The target is an antibiotic biosynthesis monooxygenase from Litoreibacter.

Target sequence: MTINTGPQVAEIVTFTLKDGTDQSAFLATLRATQSWVDGMPGFLGRQVTRGADGRWTDNILWANAACAKAAQDSFGRQTFAPDMGEALNHETLEMRHETVFMAAP

Starting antibody Fv, with heavy and light chains each numbered sequentially: VH: EVQLVQSGAEVKKPGESLKISCKGSGYTFTDYYIGWVRQMPGKGLEWMGDINPGNSETYYSEKFKVQVTISADKSISTAYLQWSSLKASDTAMYYCARDYLGSDWNLGYWGQGTLVTVSS VL: DIVMTQTPLSLSVTPGQPASISCRSSQSLHDLFGKNQLHWYLQKPGQSPQLLIYEASNRAEGVPDRFSGSGSGTDFTLKISRVEAEDVGVYYCMQGVFAPATFGQGTKVEIK

The predicted pose of the binder on its target:
């Protein structure tokens, strides 16, 4: 496996929460993930949004695909990961990586 | 071919230090986590922790966090498990393992094991 | 920690007959990327563990097709369609979704 520098990558994760999940507790878990992602090499920015239908989107910008992969490898080792796993409805979870063609401040 | 070769069996006394090794070959050493698994005599398997040799980040099971140190020397493709002061309860078989797919704990490649015996 | 519970803990099988081992986890093993991070290992007498099934249902290279895995979430099964003499040993399930990775207690399979 060879790690290459390449164009910026958007990591787009969409999901709903399990029935009965407390949103304020979930937001606390999200804040814990931010402390971790701030320290990951190649982290460039993040937006977490929720639609009126209750669907969440976590969009993370990475410097390249290798940085995104390293973050994925690290996630399950973090103390917040079980809390995230308990909150998310895995049946609705989708993730994709997309090449960034344009981004503006 | 991927191989993990561990150092030989050890017989030690309580209070002694020990460092055992796991040398990887047949792949790019820094691309894969190396984990350590303990098997006490007649017992099941316990994951102890792992290391990313590319950046030296280590993760420990809470049970083992203060009992052992995991390290790696990427210049010789070798991971280590070490104790500063052995106890009789450290008597066990210790395996190193690399994941099968590169990012998960699907531990597809295993060393042959290092038997550590700690007795008075 | 995620608790992994195997049943049965011991299994005595006539050669050529099927065998089935259950593994249940205390929480979902579905990772954030849609995969069930449940893996099966065989430890033959005197040997290191060897990977049989990864991600619930995929056979590792070189593993005979008489071994199959199924299940999702918290409930998983390993099946051996026809047990052979070389299948003797202890079978472990393991979750690889969150640290610490944890194993089931093991299921000892013997030929009677």
């Amino acid at each position: 496996m060879t790690i290459n520098t390449g164009p910026q990558v958007a990591e787009i994760v969409t999901f709903t929460l399990k029935d009965g999940t407390d949103q304020s507790a979930f937001l606390a878990t999200l804040r814990a993930t931010q402390s971790w992602v701030d320290g990951m090499p190649g982290f460039l920015g993040r937006q977490v949004t929720r639609g009126a239908d209750g669907r969440w989107t976590d969009n993370i910008l990475w410097a390249n695909a290798a940085c995104a992969k390293a973050a994925q490898d690290s996630f399950g080792r973090q103390t917040f990961a079980p809390d995230m796993g308990e909150a998310l409805n895995h049946e609705t979870l989708e993730m994709r990586h997309e090449t960034v063609f344009m981004a503006a401040p | 071919e991927v191989q993990l070769v561990q150092s030989g069996a050890e017989v030690k006394k309580p209070g002694e230090s020990l460092k055992i090794s796991c040398k990887g070959s047949g792949y790019t050493f820094t691309d894969y986590y190396i984990g350590w698994v303990r098997q006490m005599p007649g017992k099941g398997l316990e994951w102890m922790g792992d290391i990313n040799p590319g950046n030296s980040e280590t993760y420990y099971s809470e049970k083992f966090k203060v009992q052992v140190t995991i390290s790696a020397d990427k210049s010789i493709s070798t991971a280590y498990l070490q104790w500063s002061s052995l106890k009789a309860s450290d008597t066990a078989m210790y395996y190193c393992a690399r994941d099968y797919l590169g990012s998960d704990w699907n531990l597809g490649y295993w060393g042959q094991g290092t038997l550590v015996t700690v007795s008075s | 920690d995620i608790v992994m519970t195997q049943t049965p803990l011991s299994l005595s099988v006539t050669p050529g007959q099927p065998a089935s081992i259950s593994c249940r986890s205390s929480q979902s093993l579905h990772d954030l990327f849609g995969k069930n991070q449940l893996h099966w290992y065989l430890q033959k007498p005197g040997q290191s563990p060897q990977l049989l099934i990864y991600e619930a249902s995929n056979r590792a290279e070189g593993v005979p097709d008489r071994f199959s895995g199924s299940g999702s979430g918290t409930d998983f099964t390993l099946k051996i369609s026809r047990v052979e003499a070389e299948d003797v040993g202890v079978y472990y399930c393991m979750q690889g979704v969150f640290a610490p990775a944890t194993f089931g207690q093991g299921t000892k399979v013997e030929i009677k």

All structures and binding effects here are computed predictions, not laboratory measurements.

## Variant 1: heavy Y59G

Note that heavy Y59G weakens predicted affinity for the target. In the starting design, this CDR-H2 tyrosine hydrogen-bonds to target S74 and rests against target R77. Glycine has no side chain to do either job, which probably explains the loss, although the variant cannot be placed reliably on the target. The starting design stays.

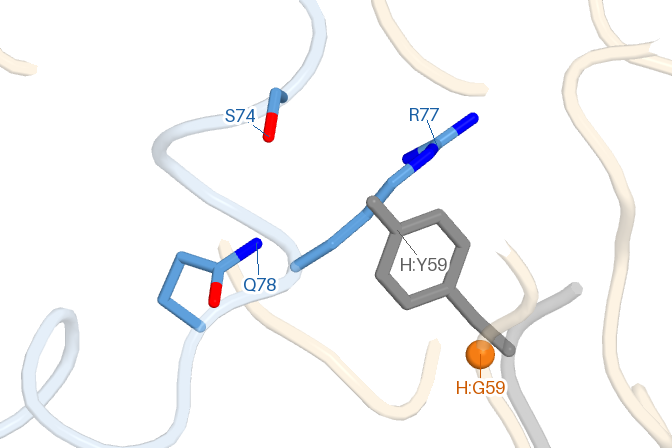
Heavy Y59G near target S74, R77 and Q78, with the old side chain in gray, the new in orange and target residues in blue. Throughout, dashed lines are the polar contacts of just the one model drawn; the discussion ignores those that don't recur across predictions.

## Variant 2: heavy D50Y

In summary, heavy D50Y is a large predicted setback. The aspartate, also in CDR-H2, forms a salt bridge with target R77. Tyrosine removes the negative charge and adds a bulky ring. No dependable bound structure emerges, so lost charge pairing and crowding are both possible causes. Heavy D50 is kept.

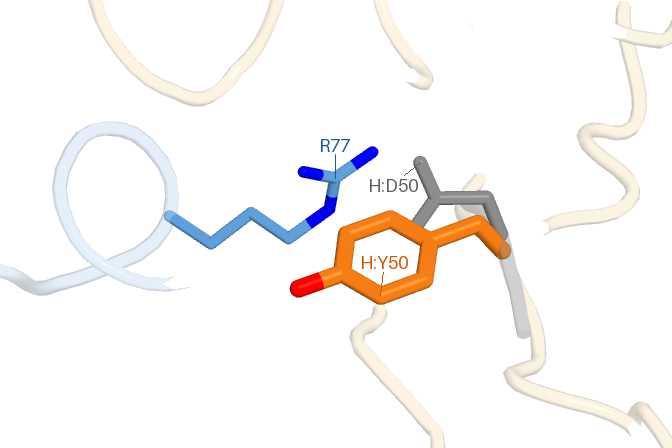
Heavy D50Y laid onto the earlier design's pose, beside target R77.

## Variant 3: heavy G102H and S103K

Together, heavy G102H and S103K seem to diminish modelled affinity. Both sit in CDR-H3, where heavy G102 grazes target K69 and D73, and heavy S103 grazes target D73. A lysine near an aspartate might look attractive, but two larger side chains may not fit here. The variant's placement is uncertain, and neither substitution can be blamed alone. Both are dropped.

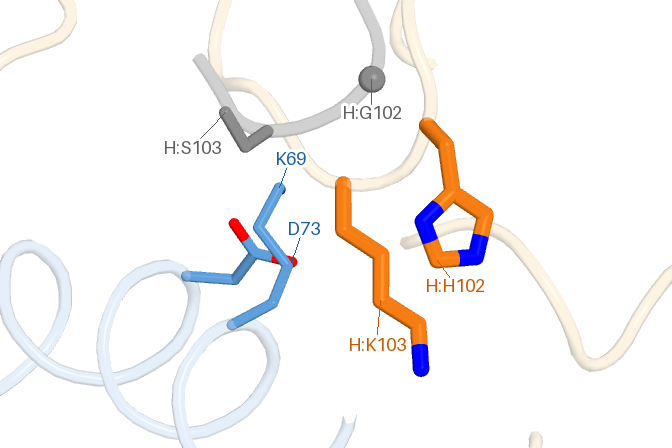
Heavy G102H and S103K with target K69 and D73.

## Variant 4: light H30L

With light H30L in place, the antibody is expected to bind about as before. The CDR-L1 histidine lies against target H90, and leucine does the same. This suggests that the contact can be made without histidine's polar ring. With no clear gain, light H30 remains.

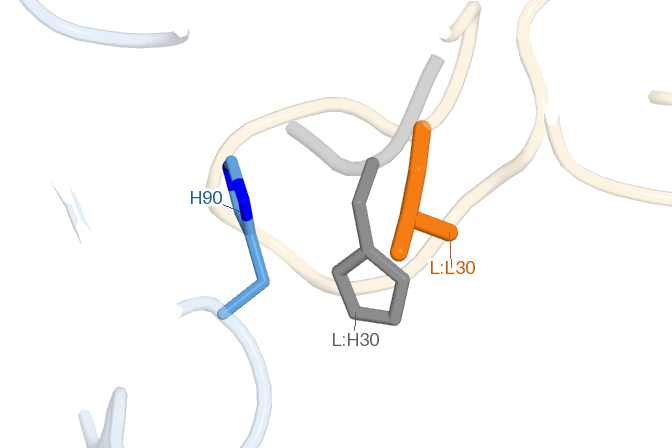
Light H30L beside target H90.

## Variant 5: light A101G

For light A101G, predicted binding deteriorates sharply. This CDR-L3 alanine has no consistent contact with the target, and the variant has no reliable bound arrangement, so contacts do not explain the result. Glycine removes a methyl group and frees the backbone, which might unsettle the loop. Alanine stays.

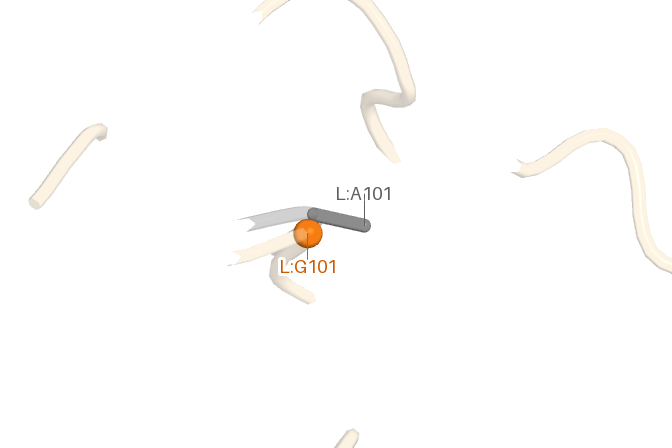
Light A101G, with no target residue close enough to draw.

## Variant 6: heavy S103G

The computed verdict on heavy S103G is beneficial. The CDR-H3 serine only brushes target D73, whereas glycine makes a backbone hydrogen bond to target R77. Glycine can adopt backbone angles that are difficult for other residues, which may let the loop reach the arginine.

Elsewhere, heavy Y59 gains a hydrogen bond to target Q78. There are apparent costs too: heavy D104 approaches the similarly negative target D73, and light H30 stops packing against target H90. This variant becomes the best design so far.

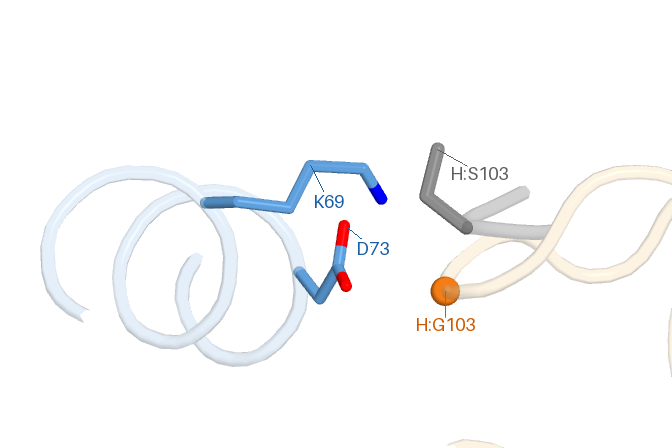
Heavy S103G with target K69 and D73.

## Variant 7: heavy W105M

Note that heavy W105M improves predicted affinity. In the best design so far, this CDR-H3 tryptophan leans on target R77, while methionine lies against both target G76 and R77. A slimmer, flexible hydrophobic side chain may follow the helix surface better than a rigid double ring.

Next door, heavy D104 gains a backbone hydrogen bond to target R77 and escapes its close approach to target D73, though heavy Y59 loses its bond to target Q78. Heavy W105M is carried forward with heavy S103G.

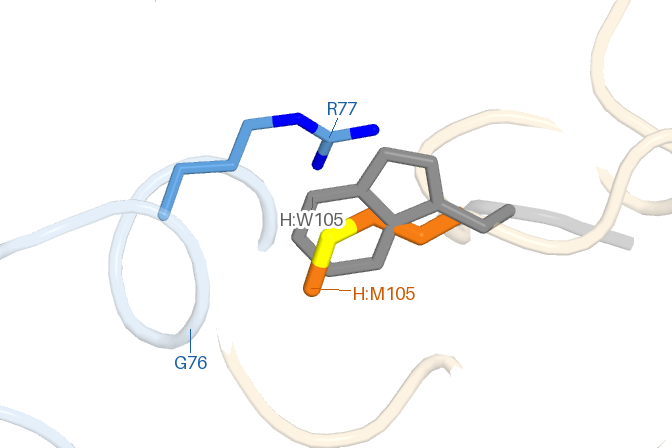
Heavy W105M with target G76 and R77.

## Variant 8: heavy G103S

In short, heavy G103S is a predicted setback. Restoring serine trades the backbone hydrogen bond to target R77 for faint contact with target D73 and R77. The effect spreads along CDR-H3: heavy G102 loses a backbone bond to target K69, heavy D104 loses its own to target R77, and heavy M105 no longer packs against target G76. Glycine appears to support the fit of this whole stretch, and it is retained.

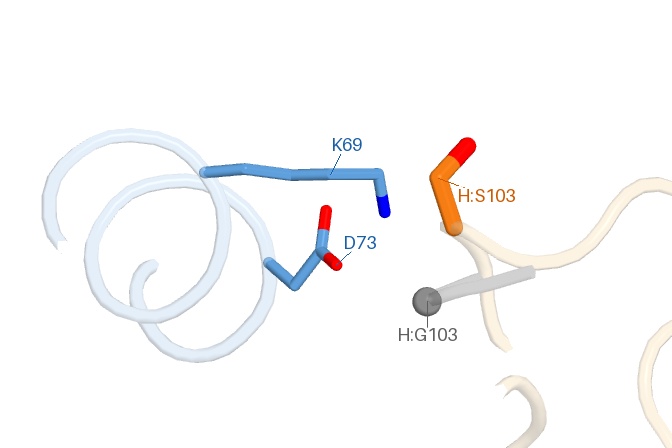
Heavy G103S with target K69 and D73.

## Variant 9: light F98Y

Light F98Y seems to leave modelled affinity roughly intact. At this CDR-L3 position, either ring sits against target A81 and P82. These small nonpolar residues presumably favor the ring surface, with little use for the added hydroxyl. The best design so far is unchanged.

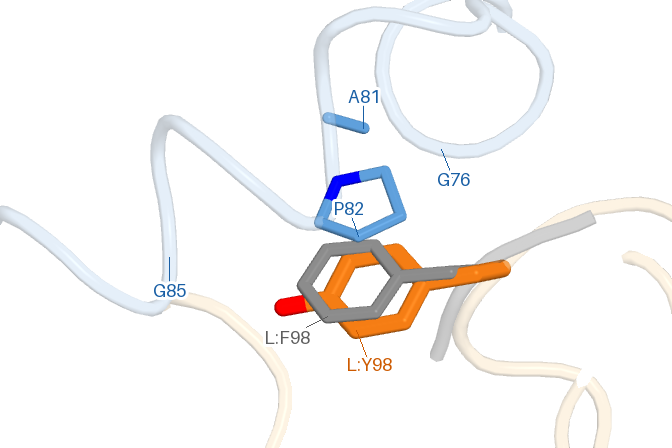
Light F98Y with target G76, A81, P82 and G85.

## Variant 10: light F33W

Once light F33W is introduced, the antibody is predicted to bind much as before. Tryptophan covers target Q72 and M95, just as the CDR-L1 phenylalanine does, and heavy Y59 regains a hydrogen bond to target Q78. The larger ring and extra bond bring no evident net benefit, so the substitution is not kept.

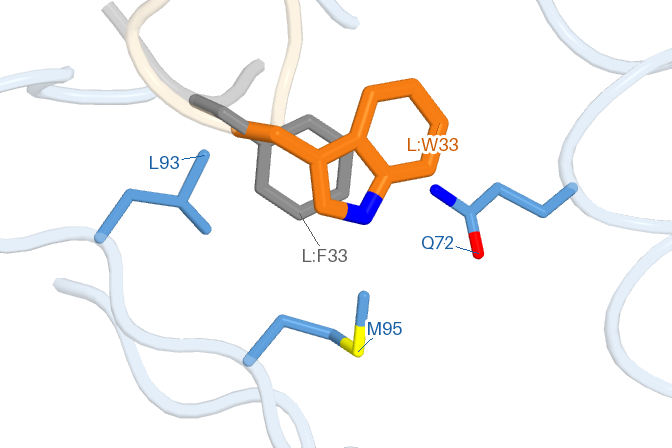
Light F33W with target Q72, L93 and M95.

## Variant 11: light F98M

For light F98M, computed binding deteriorates greatly. Phenylalanine spans target A81 and P82, but methionine holds only the proline. Heavy M105 also loses its packing against target G76, and a new hydrogen bond from heavy E57 to target S74 does not compensate. Since tyrosine is tolerated here, the position probably needs a broad, flat ring. The substitution is discarded.

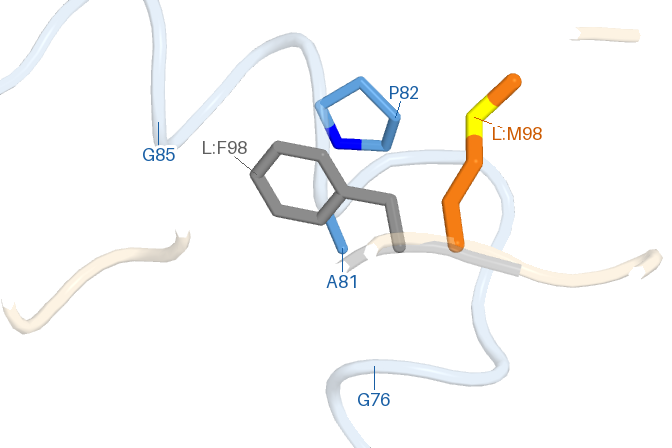
Light F98M with target G76, A81, P82 and G85.

## Variant 12: heavy M105D

The predicted verdict on heavy M105D is strongly detrimental. Methionine supplies nonpolar surface against target G76 and R77. Aspartate could in principle pair with the arginine, but the variant yields no trustworthy bound structure. Both methionine and tryptophan fare better, suggesting that this position needs hydrophobic contact that a short, charged side chain cannot offer. Methionine stays.

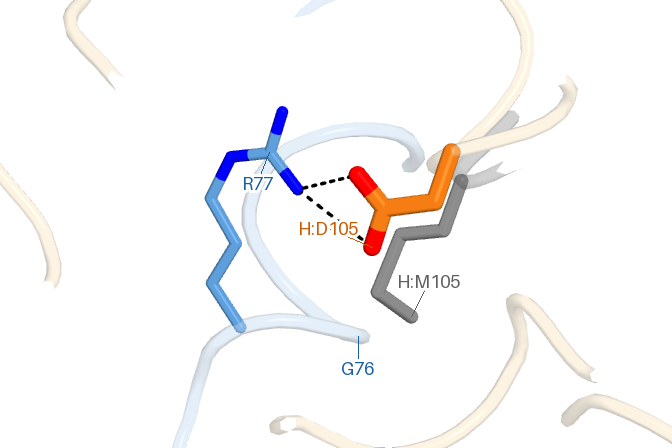
Heavy M105D with target G76 and R77.

## Variant 13: heavy Y33E

Note that heavy Y33E greatly weakens predicted affinity. The CDR-H1 tyrosine lies against target R77, and glutamate replaces that contact with a salt bridge. Meanwhile, the arginine loses its packing with heavy D50 and its hydrogen bond to the heavy G103 backbone. The ring may help hold the arginine among its other partners, a role apparently worth more than another charge pair. Tyrosine is kept.

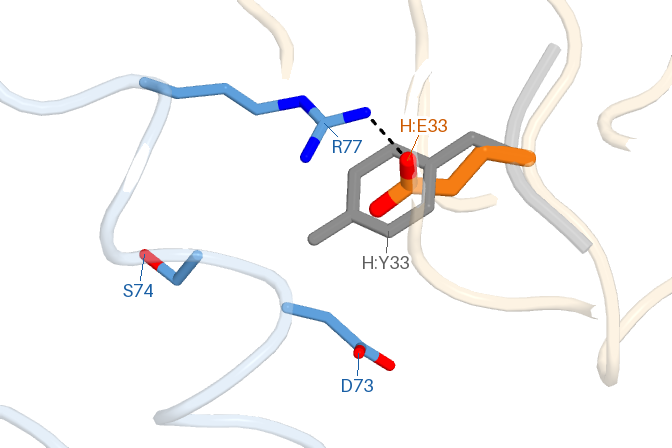
Heavy Y33E with target D73, S74 and R77.

## Variant 14: light V97L

Light V97L amounts to a predicted setback. Valine and leucine both make only glancing contact with target G76, so the contacts offer no explanation. Valine's shorter, beta-branched shape may simply suit CDR-L3 better. The best design so far keeps it.

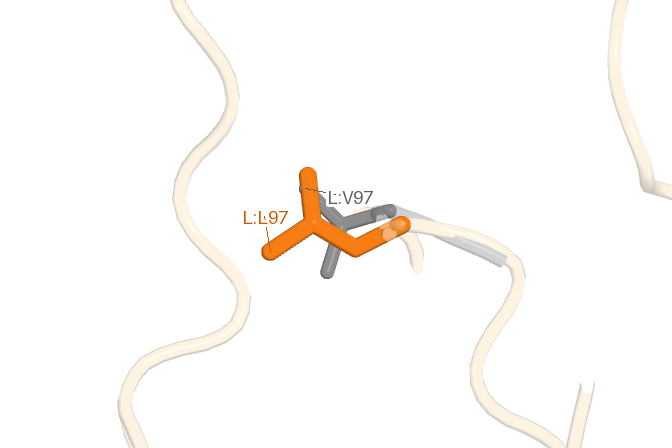
Light V97L, with no target residue near enough to be shown.

## Variant 15: light F33A and F98Y

Together, light F33A and F98Y seem to enhance modelled affinity. Light A33 only skims target Q72 and M95, where phenylalanine packs, while light Y98 preserves the ring contact with target A81 and P82. Elsewhere, light Q27 gains a hydrogen bond to the backbone of target P82 and packing against target E86, and heavy Y59 gains a hydrogen bond to target S74.

Light F98Y alone is about neutral, but light F33A is never tried alone, so the gain could come from the alanine or require both. Perhaps the pair lets the antibody settle slightly differently. Both substitutions are carried forward.

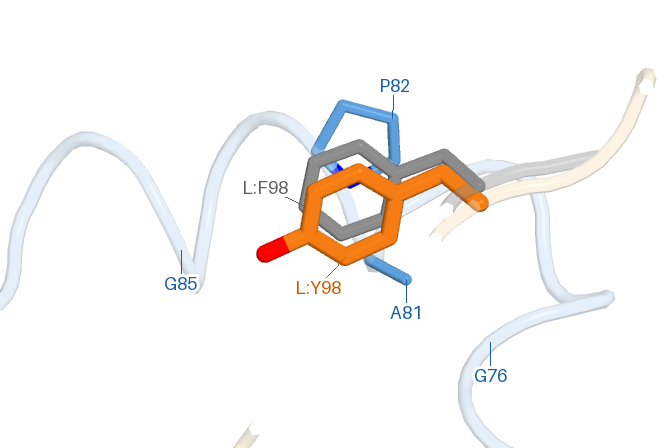
Light F98Y with target G76, A81, P82 and G85.

## The resulting design

Variant 15 is the best overall. It combines heavy S103G and W105M with light F33A and F98Y, and is predicted to bind far better than the starting design, with a confidently modelled interface.

Final sequence: VH: EVQLVQSGAEVKKPGESLKISCKGSGYTFTDYYIGWVRQMPGKGLEWMGDINPGNSETYYSEKFKVQVTISADKSISTAYLQWSSLKASDTAMYYCARDYLGGDMNLGYWGQGTLVTVSS VL: DIVMTQTPLSLSVTPGQPASISCRSSQSLHDLAGKNQLHWYLQKPGQSPQLLIYEASNRAEGVPDRFSGSGSGTDFTLKISRVEAEDVGVYYCMQGVYAPATFGQGTKVEIK

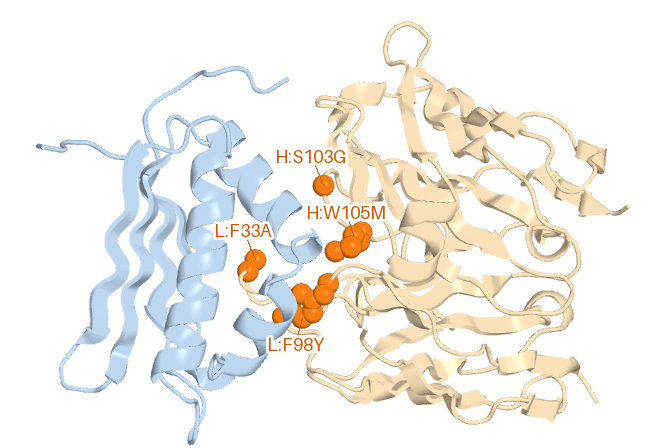
The whole final complex, with the target in pale blue, the binder in pale orange and side chains that differ from the start as orange spheres.

## What this target wants

The predictions favor a binder that surrounds target R77 with complementary partners. Heavy D50 supplies the negative charge, heavy Y33 and Y59 supply aromatic surfaces, and heavy M105 adds flexible hydrophobic packing. Backbone hydrogen bonds complete the site: heavy G103 and D104 to target R77, heavy G102 to target K69, and light A99 to target G76. Glycine is preferred at heavy 103, probably for the loop shape it allows.

On the light chain, the predictions favor an aromatic ring at position 98 against target A81 and P82. Light Q27 reaches target P82 and E86, and light L32 covers target F75 and L93, though neither is varied. Light 30 accepts histidine or leucine against target H90, and light 33 can be as small as alanine, at least alongside light Y98.

The predictions argue against acidic replacements at heavy 33 or 105, removing the heavy Y59 ring, putting tyrosine at heavy 50, enlarging heavy 102 and 103 together, or using methionine at light 98. They also favor keeping light V97 and A101, which matter despite having little or no contact with the target.